User: The target is a high-potential iron-sulfur protein from Betaproteobacteria: MTSRREFIQIVPLAGAALFTGRSAMAAPVDEKDPQAVALGYVADAAKADKAKYKQFVAGSHCGNCALFQGKPTDATGNCPLFAGKQVNNKGWCSAWAKKA

The starting minibinder is: SSAKKKFKKVVKEAEKVVGKASKEARKRFRRLARIMAEIVEINPDLQKIMETAVRRMAAEMAG

Structure prediction before any mutation:
Amino acid sequence: MTSRREFIQIVPLAGAALFTGRSAMAAPVDEKDPQAVALGYVADAAKADKAKYKQFVAGSHCGNCALFQGKPTDATGNCPLFAGKQVNNKGWCSAWAKKA
Amino acid sequence: SSAKKKFKKVVKEAEKVVGKASKEARKRFRRLARIMAEIVEINPDLQKIMETAVRRMAAEMAG
Repeated sequence: MTSRREFIQIVPLAGAALFTGRSAMAAPVDEKDPQAVALGYVADAAKADKAKYKQFVAGSHCGNCALFQGKPTDATGNCPLFAGKQVNNKGWCSAWAKKA
Repeated sequence: SSAKKKFKKVVKEAEKVVGKASKEARKRFRRLARIMAEIVEINPDLQKIMETAVRRMAAEMAG
């Protein structure tokens, strides 16, 4: 935190990631983002819209997806479908693909 | 399929953007883009969404 005077002018820091957020500078995917909505992304695979996405495979989630860029045990990781953002390991989207 | 073909054209254009980055970034880009192309083949409805995604991936890798 460089200066408290900047602090007073705008505390609409919904993004209050300014100091602890270097490791979280890749913000988590927001389920309401247009890309997330288009792909049916949910942060918890149990919440996947199985009525809409009949291709849903039991047990599928980001952590076992071919596109997941983290270790299978990482809580979050990069996904190319959400470049610049982190998906939740336990999340899911309609583009899920099994690892080879 | 037509969807996969159209997607691959976007991949070729996006690869030029990544080609300005490291050899490692380009190799990683190609690997991920191959997986994305197979996803588009399986589900053609994802073509446009995947094209947007691959362009953004390239920009991130180039930066």

How does it sit?

Expert: Binder helix 2 lays L32, I35, M36 and I39 across target loop residues L67, Q69, P80, A95 and A97, while its R28 hydrogen-bonds to Q69. Binder helix 3 runs from the target's A95 and helical A38 and L39, past L81 and P80, to A83 and G84. All structures here are models, and every binding outcome is a prediction drawn from them. Each variant is compared with the baseline, the best design so far.

User: What does M50D do in the binder?

Expert: M50 rests on target L81. The substitution is strongly disfavored by the calculation, and no reliable binding mode emerges. Burying a charge against leucine is probably costly.

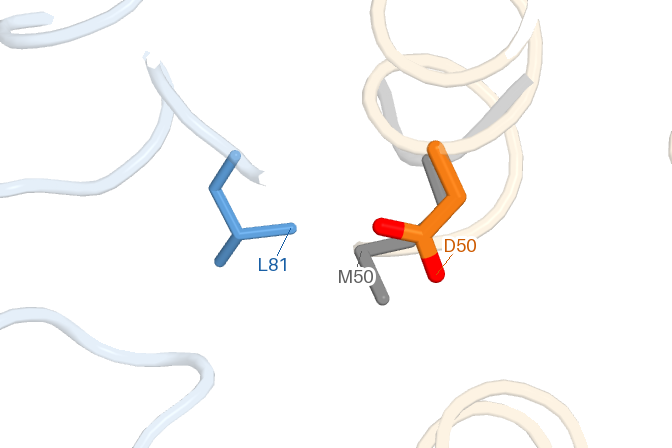
M50D beside target L81, overlaid on the baseline pose, with the old side chain gray, the new one orange and target residues blue. Each close-up shows one of several predicted models, with close polar atoms joined by dashes; the text counts only contacts that most of the models share.

User: And I49Y?

Expert: I49 meets target A38 and L39. Tyrosine is predicted to be deleterious. It keeps A38 and gains a backbone hydrogen bond with Q35, but loses L39, suggesting that the ring fits this spot poorly.

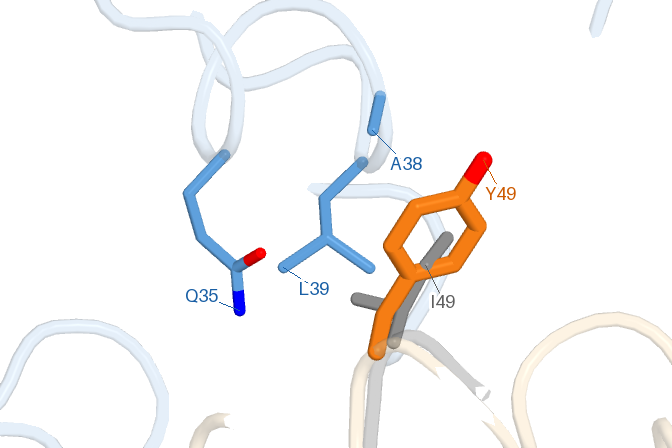
I49Y with target Q35, A38 and L39.

User: What about I35M, M36D and R56K together?

Expert: I35 and M36 lie against target L67, and R56 grazes A83. The set is predicted to be highly deleterious, leaving the placement uncertain. Aspartate in a nonpolar patch is a suspect, though its effect is not isolated.

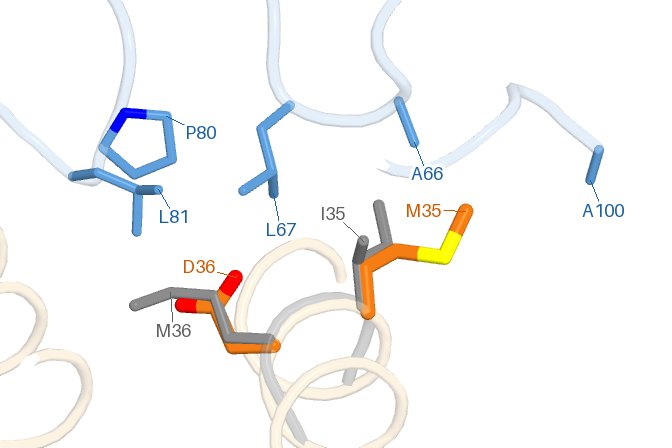
I35M and M36D overlaid on the baseline pose, with target A66, L67, P80 and L81.

User: R28K, I35V and L46A?

Expert: R28 hydrogen-bonds to target Q69, I35 touches L67, and L46 touches A95. This variant is heavily disfavored by the calculation and has no dependable pose. Shortening all three side chains may remove too much contact.

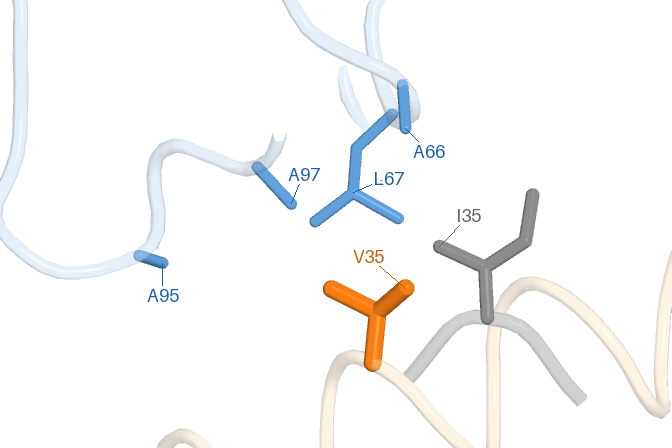
I35V with target A66, L67, A95 and A97.

User: How does N43Y fare?

Expert: N43, in the loop between binder helices 2 and 3, only brushes target Q55. The substitution is predicted to be beneficial and joins the baseline. Y43 settles against Q55, and binder M36 gains P80. The ring likely covers surface that asparagine could hardly reach.

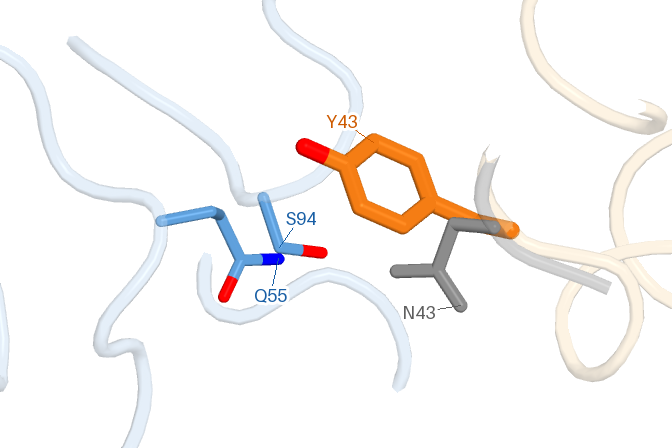
N43Y with target Q55 and S94.

User: What of Y43F, M57P and E60L?

Expert: Y43 contacts target Q55, M57 contacts P80, and E60 spans A83 and G84. Together they are strongly disfavored by the calculation, with no trustworthy pose. Proline could disrupt helix 3, so this says little about phenylalanine at 43.

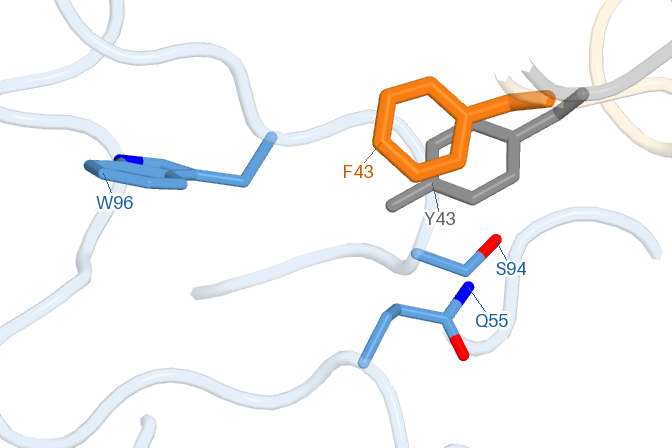
Y43F overlaid on the baseline pose, with target Q55, S94 and W96.

User: And M57R alone?

Expert: M57 leans on target P80. Arginine is predicted to be very deleterious, and the complex becomes uncertain. A flexible, charged side chain may be a poor cover for the proline ring.

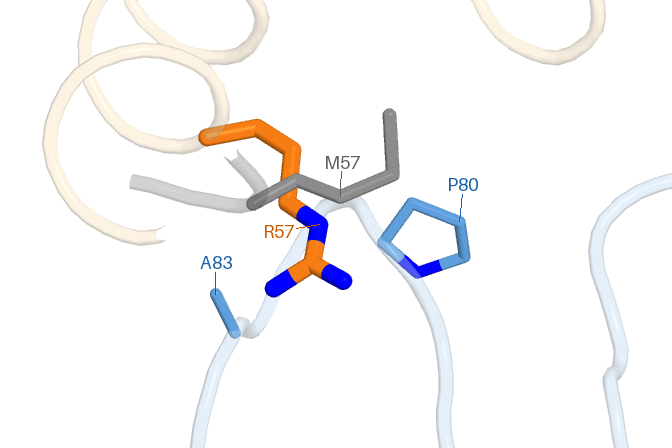
M57R with target P80 and A83.

User: What happens with L32F?

Expert: L32 sits against target Q69 and P80. The change is sharply disfavored by the calculation, yielding no convincing pose. The rigid ring may be too bulky here.

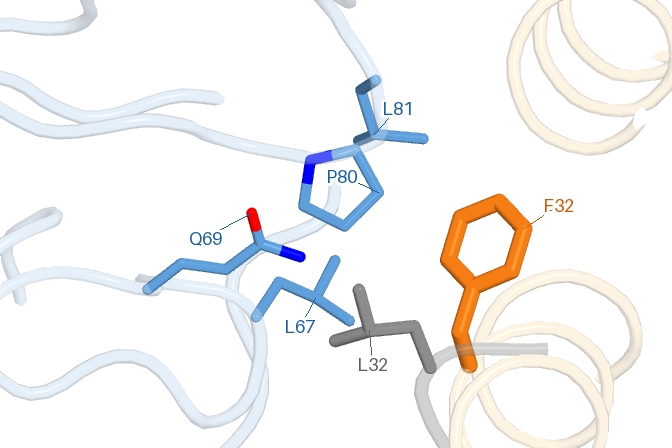
L32F with target L67, Q69, P80 and L81.

User: How about I35V, I39R and E60Q?

Expert: In the baseline, I35 touches target A66 and L67; I39 touches L67, A95 and A97; and E60 touches A83 and G84. The combination is predicted to be deleterious. V35 keeps its partners, while Q60 retains only A83. R39 keeps A97 and hydrogen-bonds to the W96 backbone, which perhaps fails to repay the lost nonpolar contact.

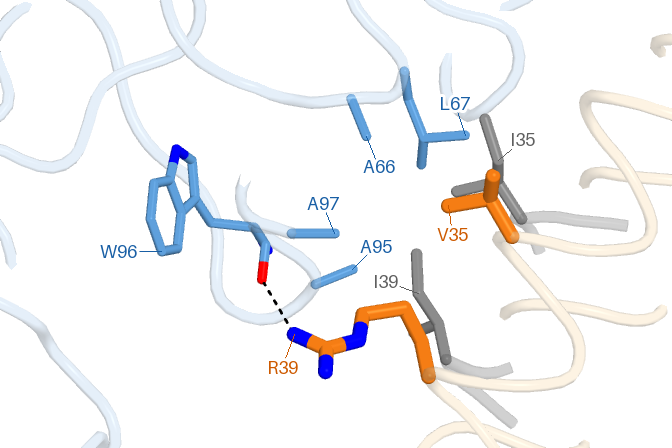
I39R and I35V with target A66, L67, A95, W96 and A97.

User: What does I49V do?

Expert: I49 lies on target A38 and L39. Valine is favored by the calculation and is carried forward. It keeps both partners, and binder M36 gains L81. The smaller side chain may let the helices seat better, consistent with tyrosine's poorer showing.

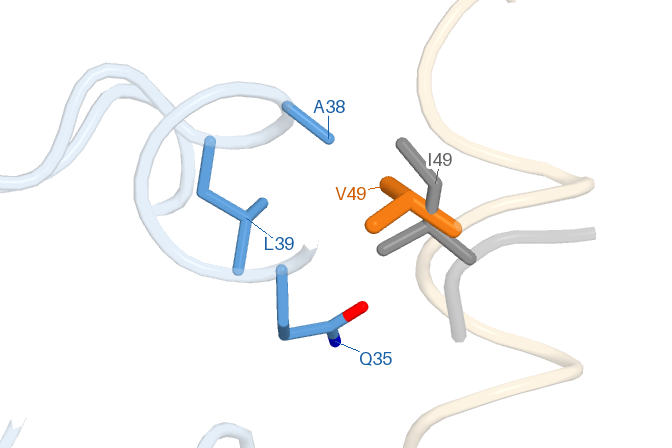
I49V with target Q35, A38 and L39.

User: I35T, L46I and E60P?

Expert: I35 meets target L67, L46 meets A95, and E60 meets A83 and G84. The predicted effect is severely deleterious. T35 and I46 keep their partners, but the binder shifts, P60 makes no lasting contact, and M36 loses L81. All three replacements are poorer helix formers, which might contribute.

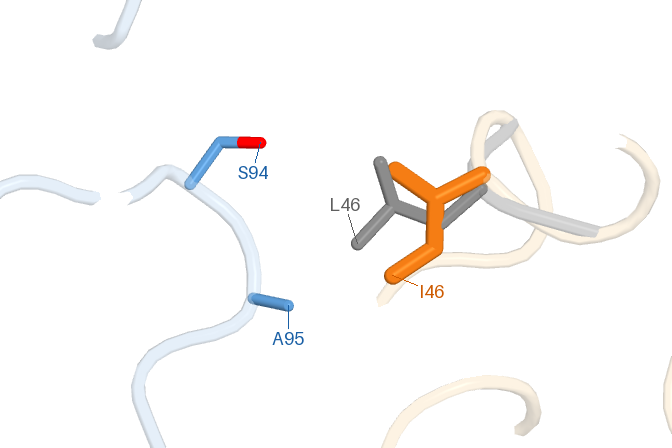
L46I with target S94 and A95, the old binder overlaid on the new pose.

User: And I39V?

Expert: I39 bridges target L67, A95 and A97. This substitution is disfavored by the calculation. V39 reaches only A95, and binder E60 loses G84. Valine appears too short to span this patch.

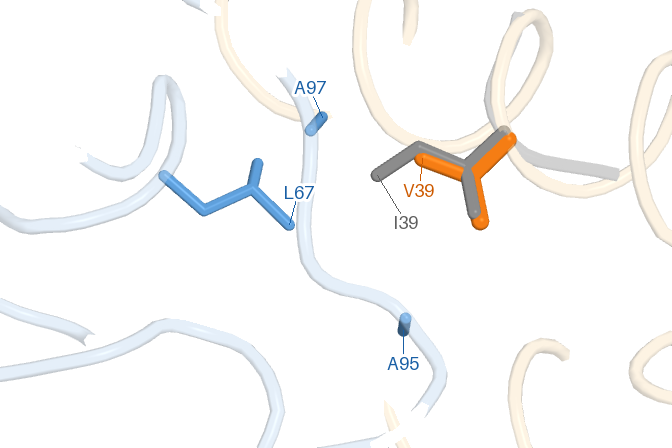
I39V with target L67, A95 and A97.

User: What about L32I, A53V and M57A?

Expert: L32 touches target Q69 and P80, A53 touches L81, and M57 touches P80. The trio is predicted to be highly deleterious. I32 keeps only P80, V53 stays on L81, and A57 falls out of contact. Binder V49 also loses A38, and E60 loses A83 and G84, so helix 3 may be seated less well.

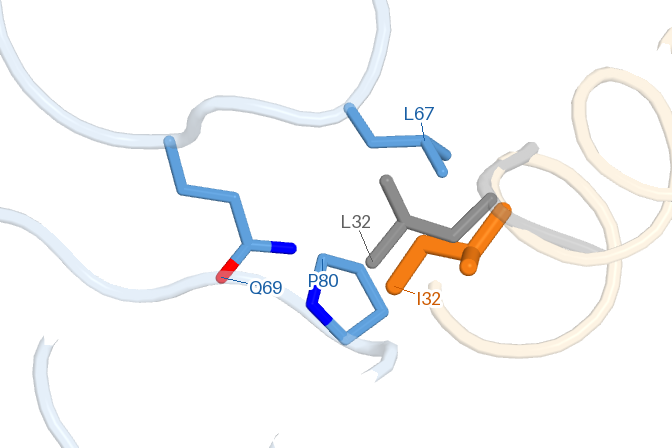
L32I with target L67, Q69 and P80.

User: How does L46F do?

Expert: L46 rests against target A95. Phenylalanine is strongly disfavored by the calculation. It adds S94, and binder I35 gains A66, while V49 loses A38. These contacts do not readily explain so large a drop, though the ring may crowd the interface.

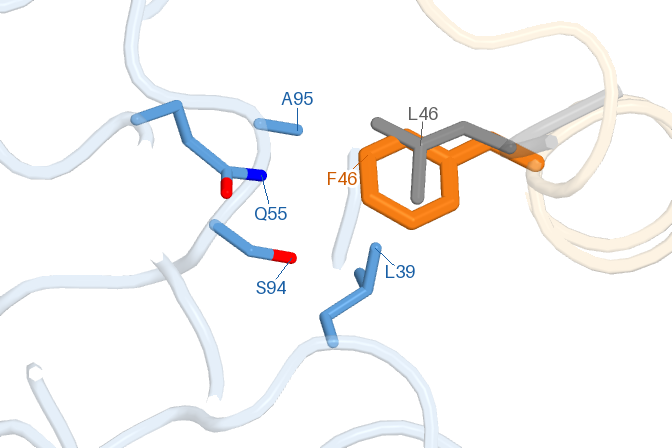
L46F with target L39, Q55, S94 and A95.

User: And L32D, A37E and M57Y?

Expert: L32 contacts target Q69 and P80, A37 has no stable partner, and M57 contacts P80. The set is predicted to be beneficial and becomes the baseline. D32 and Y57 both hydrogen-bond to Q69 while touching P80, and Y57 also reaches A83. E37 stays out of contact; binder I35 gains A66 and I39 loses L67. Pairing with the Q69 amide while still covering P80 plausibly helps, but no single substitution can be credited.

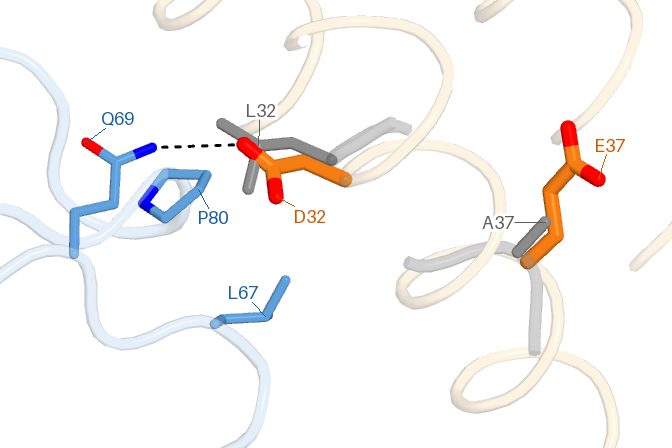
L32D and A37E with target L67, Q69 and P80.

User: What about Y43T, V49N and Y57Q?

Expert: Y43 lies on target Q55, V49 on A38 and L39, and Y57 on P80 and A83 while hydrogen-bonding to Q69. This variant is heavily disfavored by the calculation. T43 hardly reaches Q55, N49 trades nonpolar contact for a hydrogen bond to the A38 backbone, and Q57 keeps P80 and A83 but loses Q69. The losses probably add up.

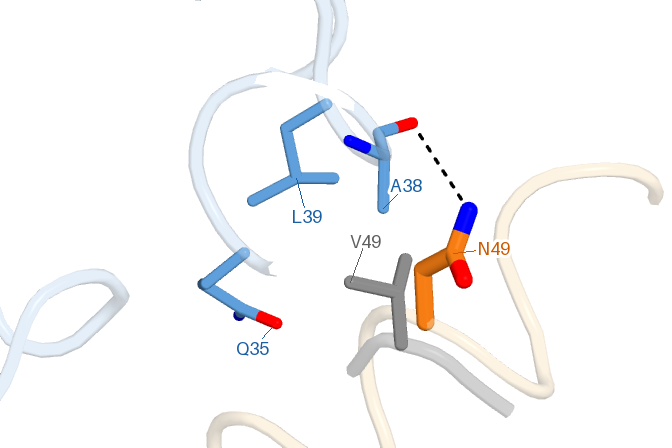
V49N with target Q35, A38 and L39.

User: Which design is best overall?

Expert: The one carrying L32D, A37E, N43Y, I49V and M57Y, which is strongly favored by the calculation over the start and has a confidently modeled interface.

Its sequence is: SSAKKKFKKVVKEAEKVVGKASKEARKRFRRDARIMEEIVEIYPDLQKVMETAVRRYAAEMAG

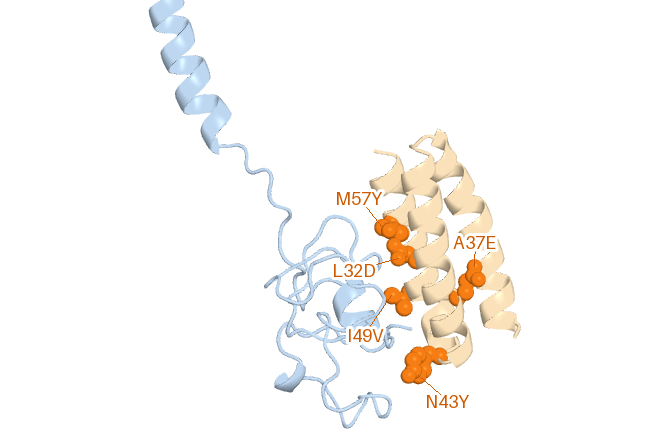
The final complex, with the target pale blue, the binder pale orange and side chains that differ from the start as orange spheres.

User: What does this target want from a binder?

Expert: The predictions favor a closely fitted nonpolar core. Binder I35 covers target A66 and L67, M36 covers P80 and L81, I39 and L46 meet A95, and M50 and A53 meet L81. Size matters: isoleucine is preferred to valine at 39, but valine to isoleucine at 49, against target A38 and L39.

Around that core, they favor tyrosine at 43 against target Q55 and, as part of one combined change, D32 and Y57 hydrogen-bonding to Q69 beside P80. Binder E60 remains against A83.

They argue against aromatic rings at 32, 46 and 49, aspartate at 50 and arginine at 57. Proline in helix 3 and backbone hydrogen bonds gained at the expense of nonpolar contact also look unpromising, though that evidence comes mostly from combined substitutions.